User: The target is a putative pterin-4-alpha-carbinolamine dehydratase from bacteria, possibly one domain of it. I have two sequences to start from.
Target: MELSEKKCISCEGAGSALADEEVEAMLMQIPGWEVSGIRIERTFRLSNFVEAMKLANQIAEIAEQENHHPDLHISWGKVRVELSTHSVGGLSENDFIVAAKINKIWDREEHEQAI
Starting binder, a 94-residue minibinder: QRRLSRSELSFIKIGVRDERGRIIPSSVNDYDFEVEEADDPDVLIVRVRRKETGDEYEVEARRLSPLMYFGRVRIERDGRRVWLLVLVERRRSQ

In silico complex, binder last:
Amino acid sequence: MELSEKKCISCEGAGSALADEEVEAMLMQIPGWEVSGIRIERTFRLSNFVEAMKLANQIAEIAEQENHHPDLHISWGKVRVELSTHSVGGLSENDFIVAAKINKIWDREEHEQAI
Amino acid sequence: QRRLSRSELSFIKIGVRDERGRIIPSSVNDYDFEVEEADDPDVLIVRVRRKETGDEYEVEARRLSPLMYFGRVRIERDGRRVWLLVLVERRRSQ
């Protein structure tokens, strides 16, 4: 099952962050994202501020549906998205599920991928 | 040593991790691949052949979760040392 098709859940409450190897495997499933500290992030580039706000609102819908919310940094032509799981002090599968759903929205709209 | 058929896999992903740590996915169509069970039930042996160059690699993919296996191997590709990454998900059996 693709990550974008999964639902965010606290299955089994292990109470610990994903190990580095698990994070590497998850990153293979979400191109364009990279680790930054205890978070993953991706910057999306758009043609103007209105398009940045449109993407931000689509991400907000995903976050509410999954009850798992990123930090968003919005500026003209740019949205930087950061994900982590506070309760484990790092990354969980939920971070990657949300990231994958964001990628699916982005890829469907055929936007040029930020580097 | 059983070879897994394509119908026994939910997916296989192959990618390259560069020196900066960025993962650059590859199309699975750029490779011929074969997946085999190892004696260790937590391991799959993944053999890949890059169609463009004929280069062949073997990767031990270790179980990370009930159906998910991940492995990597250091290779030289286009004059650079990079990591070849393989992620395999087995299909849930009936």
What does the site look like, and how does the binder sit on it?

Advisor: The site is mostly helical: E21, E22, E24, A25, M26, L27, M28, Q29 and E93 of the target lie in helices, E34 in a strand, and M1, E2, L18 and P31 in loops. It mixes acidic side chains with greasy ones. The binder lays strands across it. Its I23, F70, L85 and L87 cover target M28, its R17 and R72 form salt bridges with target E24, and its R22 pairs with target E34. All of this, poses and binding outcomes alike, is computed from modeled complexes of the two chains; nothing here has been measured.

User: Take M68→H on strand 6 together with V86→D on strand 7. What happens?

Advisor: The pair is predicted to be strongly damaging, so the starting design remains the running best. Neither residue did much at the interface: M68 only grazed target Q29, and V86 only grazed M28. H68 loses its slight contact and D86 keeps its own, while the binder's neighboring L85 comes away from target E24. One plausible reason is that a charged aspartate is a poor neighbor for greasy M28, but the two edits are not separated.

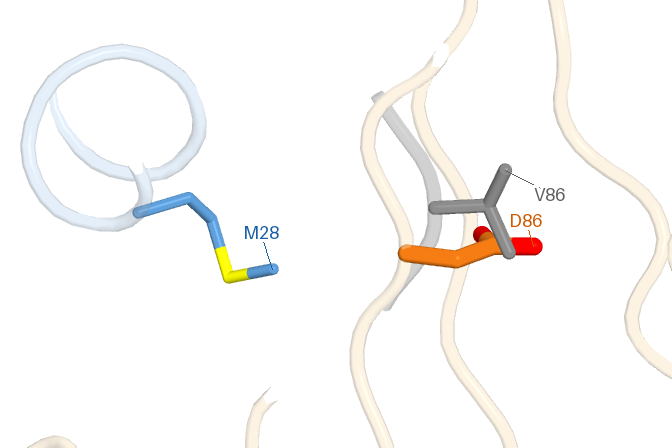
V86→D near the target's M28, with the old side chain in gray, the new one in orange and the target in blue. Throughout, dashed lines are the polar contacts of just the one model drawn; the description keeps to bonds found in a majority of the models.

User: Next, S65→R on strand 5 with V73→K on strand 6, both at positions that touch nothing steadily.

Advisor: Predicted binding is stronger, and this candidate becomes the running best. R65 now forms salt bridges with target E22 and E93, where the short serine reached neither. K73 still touches nothing. Elsewhere, the binder's R22 packs against target E34 and its L87 against A25. Opposite charges meeting at R65 probably help, though the edits were only tried together.

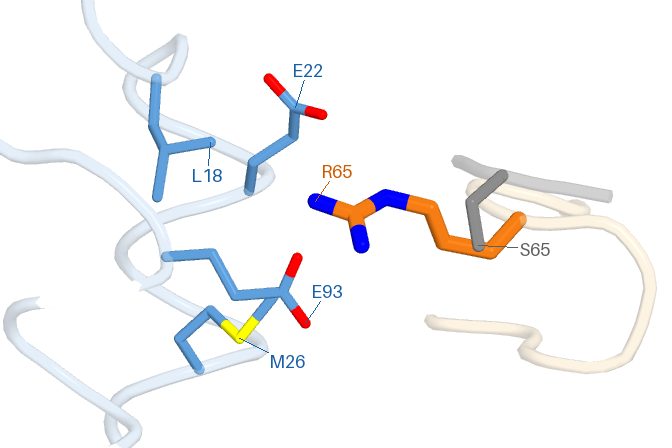
S65→R beside the target's L18, E22, M26 and E93.

User: What about K13→T on strand 1 plus I23→P on strand 2?

Advisor: This one ranks lower, and the running best stands. T13 keeps K13's contact with target M28 but gives up Q29. P23 loses everything I23 held, namely L27 and M28. The binder's R17 also drops its salt bridge with target E24, and R22 and P25 lose their contacts with E34 and P31. The likely cost is lost greasy contact at position 23, but the pair can't be split.

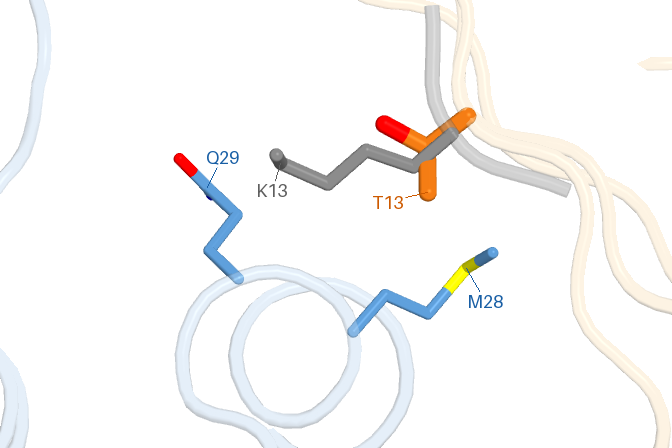
K13→T near the target's M28 and Q29.

User: Now a single edit, F70→I on strand 6. F70 packs on target E21, E24, A25 and M28.

Advisor: It is predicted to improve binding and is carried forward as the new running best. I70 keeps E21, E24 and A25 and gives up only M28. Other parts of the binder gain: S10 hydrogen-bonds to the backbone of target M1, K13 forms a salt bridge with E2, and L64 adds contact with E22, while R22 no longer packs on E34. Perhaps the smaller side chain lets the rest of the binder settle better.

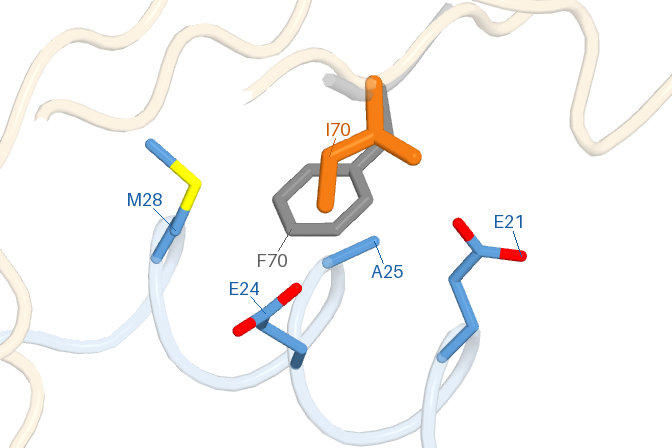
F70→I against the target's E21, E24, A25 and M28.

User: And L85→Y on strand 7, where leucine packs on target E24 and M28?

Advisor: Predicted binding is weaker, so L85 stays in the running best. Y85 holds both old contacts and even adds a hydrogen bond to target E24. But the binder's R72 loses its salt bridge with that same glutamate. The tyrosine may be competing with R72 for E24, a poor trade if so.

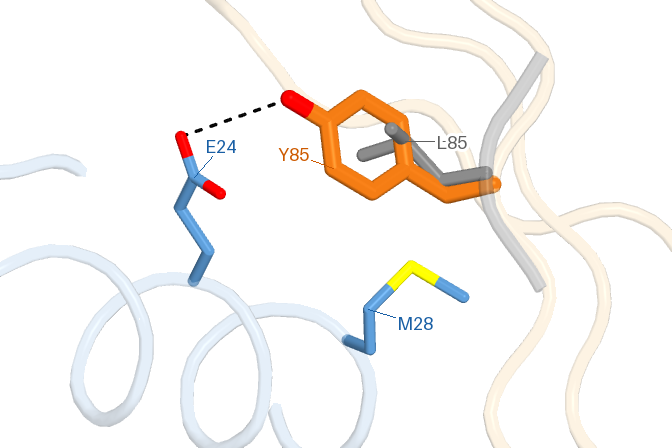
L85→Y near the target's E24 and M28.

User: Try G15→L on strand 1 with R65→L on strand 5.

Advisor: That combination is expected to impair binding severely, and the running best is unchanged. G15 merely brushed target M28, while R65 held salt bridges with E22 and E93. With both leucines in place, the model no longer settles on a reliable arrangement, so there are no new contacts to read. Leucine has no charge to offer the two glutamates, which may be part of the trouble; the share due to G15→L is unknown.

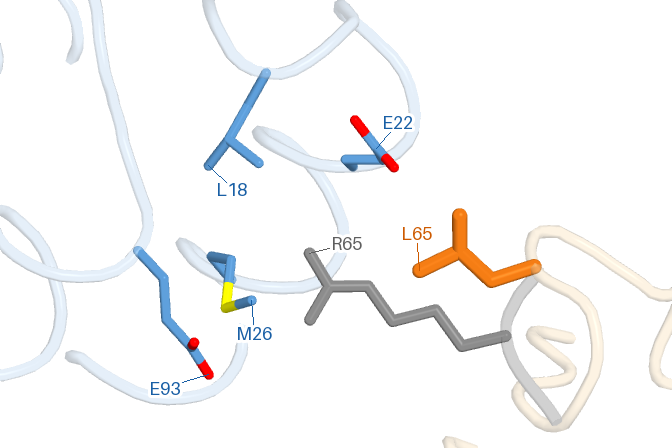
R65→L beside the target's L18, E22, M26 and E93.

User: Then P25→I on strand 2 and L85→F on strand 7, both swaps of one nonpolar side chain for another.

Advisor: Together they rank much lower, and neither is kept. Yet I25 still packs on target M28 and P31, and F85 still packs on E24 and M28. The only listed loss is the contact between the binder's I23 and target E24. That seems too little to explain so large a drop, and the contacts don't show which edit is responsible.

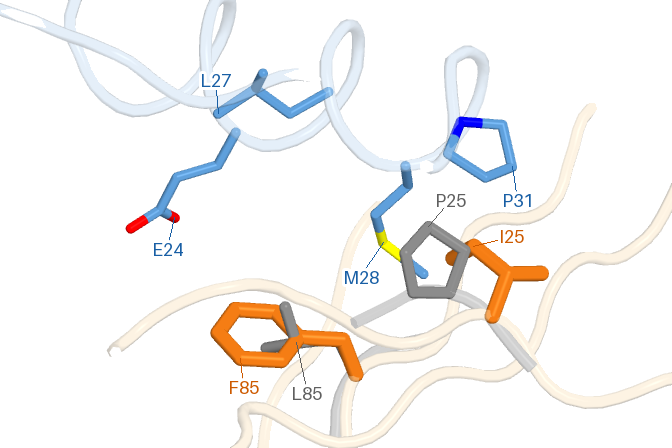
P25→I and L85→F around the target's E24, L27, M28 and P31.

User: How about S26→E in a loop, paired with L85→M?

Advisor: The pair is predicted to be advantageous and becomes the running best. E26, like the serine before it, has no steady contact with the target. M85 keeps target M28 but lets go of E24. So the contact list gets shorter while the prediction improves, and it doesn't say why or which edit matters.

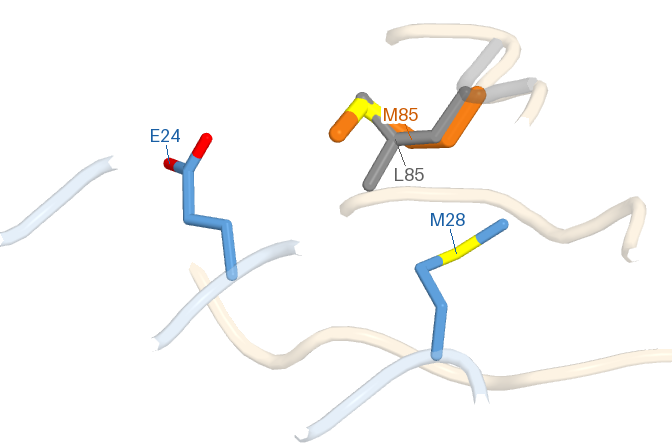
L85→M near the target's E24 and M28.

User: Back to two earlier positions: G15→M and R65→K. Lysine at least keeps the positive charge.

Advisor: Even so, predicted binding is far weaker, and the running best holds. K65 only grazes target E22 and M26, and both salt bridges, to E22 and E93, are gone. M15 does pack on M28, as does I70 now, but the binder's K13 loses Q29 and its I23 loses L27 and M28. Arginine's longer, broader charged group may be better able to serve two acids at once, though G15→M could share the blame.

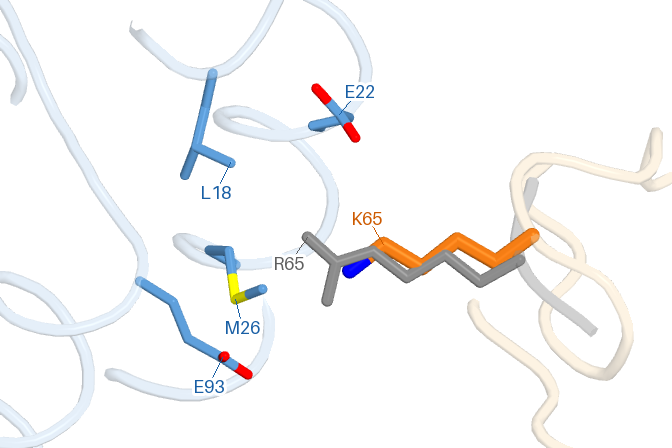
R65→K beside the target's L18, E22, M26 and E93.

User: What if the arginine moves over by one, with L64→R and R65→G on strand 5?

Advisor: It is predicted to be highly damaging, so L64 and R65 both stay. R64 does form a salt bridge with target E21, but it loses L64's contact with E22, and G65 has no side chain with which to replace the bridges to E22 and E93. The binder's I70 also leaves E24 and its L87 leaves M28, while M85 gains E24. One salt bridge in place of two is a plausible part of the loss.

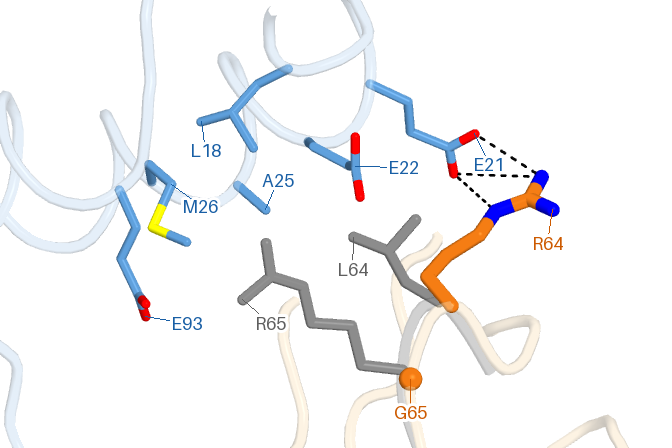
L64→R and R65→G around the target's L18, E21, E22, A25, M26 and E93.

User: A small single edit now: L87→V on strand 7. The leucine packs on target A25, M28 and Q29.

Advisor: It is predicted to be tolerated, ranking about level with the running best, which is kept as it was. V87 holds A25 and M28 and loses only Q29. The shorter side chain is still greasy, which probably suffices next to alanine and methionine.

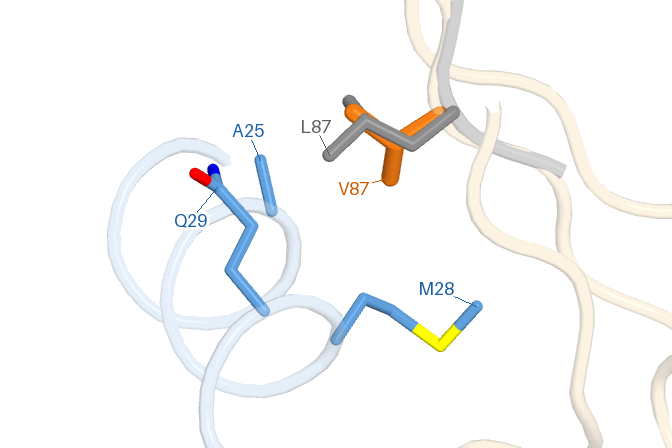
L87→V against the target's A25, M28 and Q29.

User: And I70→H with L87→Y, which brings in two polar-capable rings?

Advisor: Predicted binding drops sharply, and the running best is untouched. H70 gains a hydrogen bond to target E24 and keeps A25 but loses E21. Y87 keeps M28 and Q29 but loses A25, and the binder's P25 comes off M28. The new hydrogen bond evidently doesn't compensate; less greasy contact may be why, with the two edits' shares unknown.

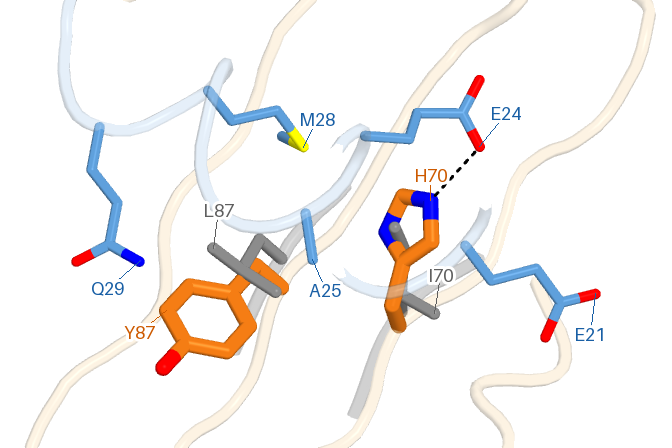
I70→H and L87→Y around the target's E21, E24, A25, M28 and Q29.

User: Consider P25→K alone, on strand 2. The proline packs on target M28 and P31.

Advisor: This edit is predicted to weaken binding, so P25 remains. K25 finds no steady contact, and the binder's I23 loses L27 and M28 as well, while M85 picks up E24. A charged lysine is likely a poor substitute for a nonpolar side chain beside methionine and proline.

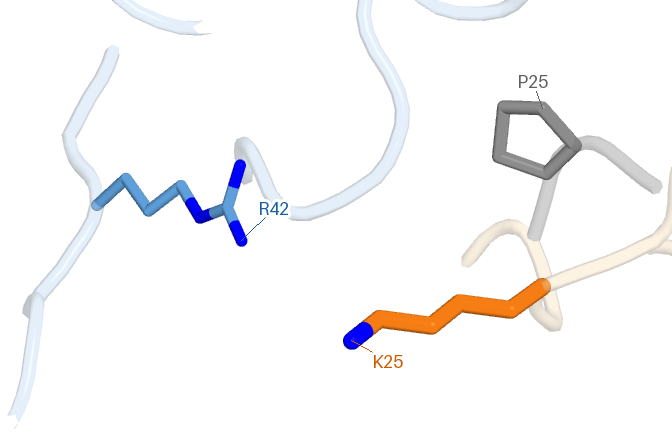
P25→K with the old binder laid onto the new pose, and the target's R42 drawn.

User: Next, R22→N on strand 2 with I70→Y on strand 6.

Advisor: The candidate ranks far lower and is dropped. N22 hardly reaches target E34, which R22 packed against. Y70 looks good on paper: it keeps E21, E24 and A25, regains M28 and adds a hydrogen bond to E24. However, the binder's S10 loses its hydrogen bond to the backbone of M1, and P25 loses M28. Asparagine's lack of charge may hurt opposite E34, but the blame can't be divided.

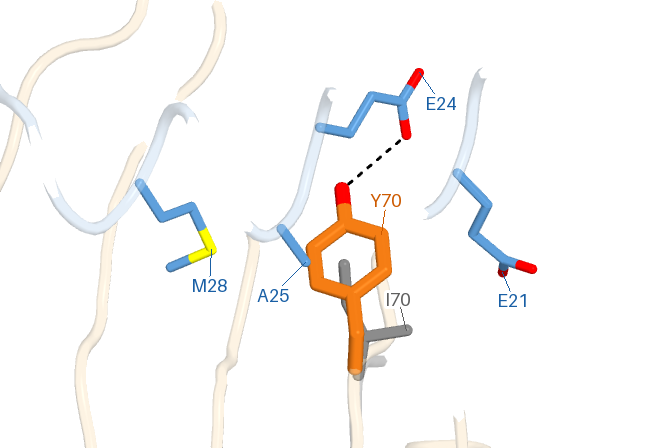
I70→Y against the target's E21, E24, A25 and M28.

User: What of I70→F, restoring the starting phenylalanine, along with R72→L?

Advisor: The prediction is strongly damaging, and the running best keeps I70 and R72. F70 recovers target M28 on top of E21, E24 and A25. L72, by contrast, barely meets E24, where R72 had a salt bridge. An uncharged side chain facing that glutamate is a likely part of the cost, with F70 perhaps adding to it.

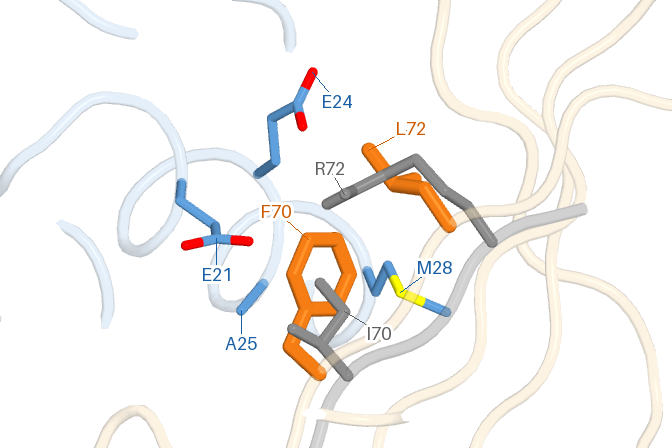
I70→F and R72→L around the target's E21, E24, A25 and M28.

User: Then P25→M with M85→L, which puts the earlier leucine back.

Advisor: Predicted binding is weaker, and the running best stands. M25 still packs on target M28 and P31, and L85 regains E24 while holding M28. Nothing in the contacts is lost, so they don't account for the result, and either edit could be behind it.

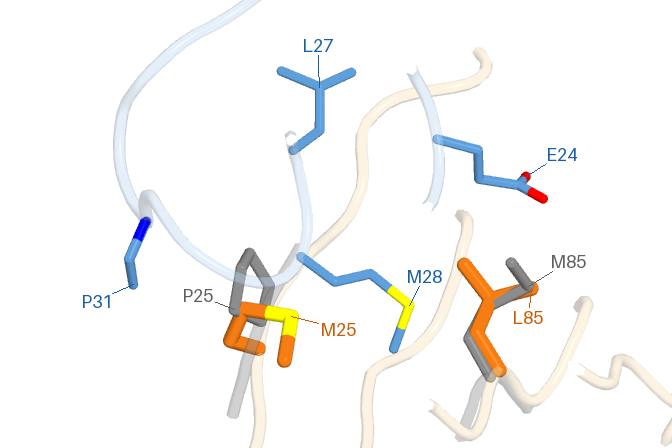
P25→M and M85→L around the target's E24, L27, M28 and P31.

User: And K13→R on strand 1 with V86→W on strand 7?

Advisor: Together they are predicted to impair binding badly, and neither is adopted. R13 reproduces all of K13's contacts: the salt bridge with target E2 and the packing on M28 and Q29. W86, like V86, only skims M28. Meanwhile the binder's S10 loses its hydrogen bond to M1's backbone and its P25 loses M28, though M85 gains E24. The bulk of tryptophan may disturb the fit, but that is a guess from a paired result.

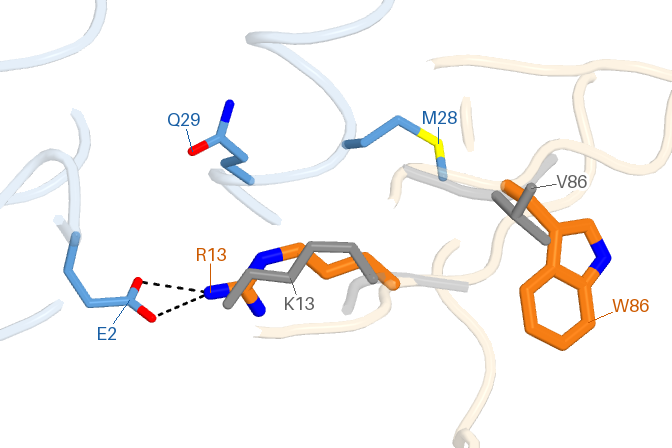
K13→R and V86→W near the target's E2, M28 and Q29.

User: So which design comes out on top overall?

Advisor: The candidate with S26→E and L85→M does, built on S65→R, V73→K and F70→I. Its predicted binding is far stronger than the starting design's, and its modeled interface is confident.
Overall best: QRRLSRSELSFIKIGVRDERGRIIPESVNDYDFEVEEADDPDVLIVRVRRKETGDEYEVEARRLRPLMYIGRKRIERDGRRVWLMVLVERRRSQ

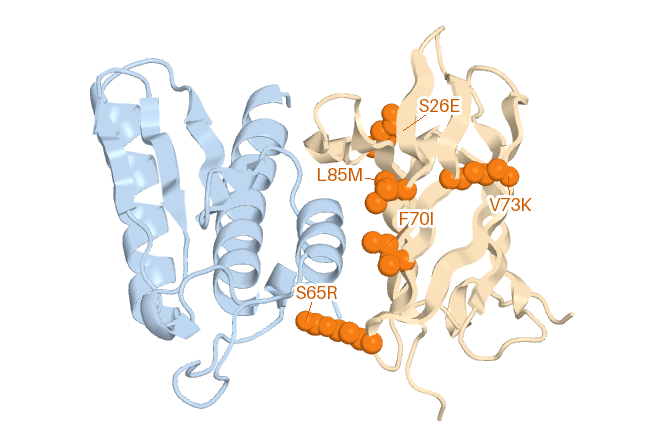
The whole final complex, target in pale blue and binder in pale orange, with side chains that differ from the start as orange spheres.

User: What does this target want from a binder, then?

Advisor: The predictions favor a greasy center ringed by positive charge. On the binder, I23, P25, I70, M85 and L87 cover the patch around target A25, L27 and M28. Position 70 favors isoleucine: it beat phenylalanine on its own, while histidine, tyrosine and a return to phenylalanine all fell in pairs. Position 87 accepts leucine or valine. Position 25 favors proline, since lysine alone ranked lower and isoleucine and methionine did so in pairs. At 85, leucine beat tyrosine, and methionine came in with a winning pair.

Around that center, arginines suit the glutamates: R65 for E22 and E93, R17 and R72 for E24, and R22 for E34. Every replacement of R65 ranked far lower, lysine included, though always alongside another edit. K13 adds a salt bridge with E2, and S10 and E89 hydrogen-bond to M1's backbone.

What to avoid is less certain, because most failures came in pairs: losing charge at 65 or 72, filling in G15, or putting aspartate or tryptophan at 86. A new hydrogen bond to E24 is no safe guide either, as every candidate that gained one ranked lower.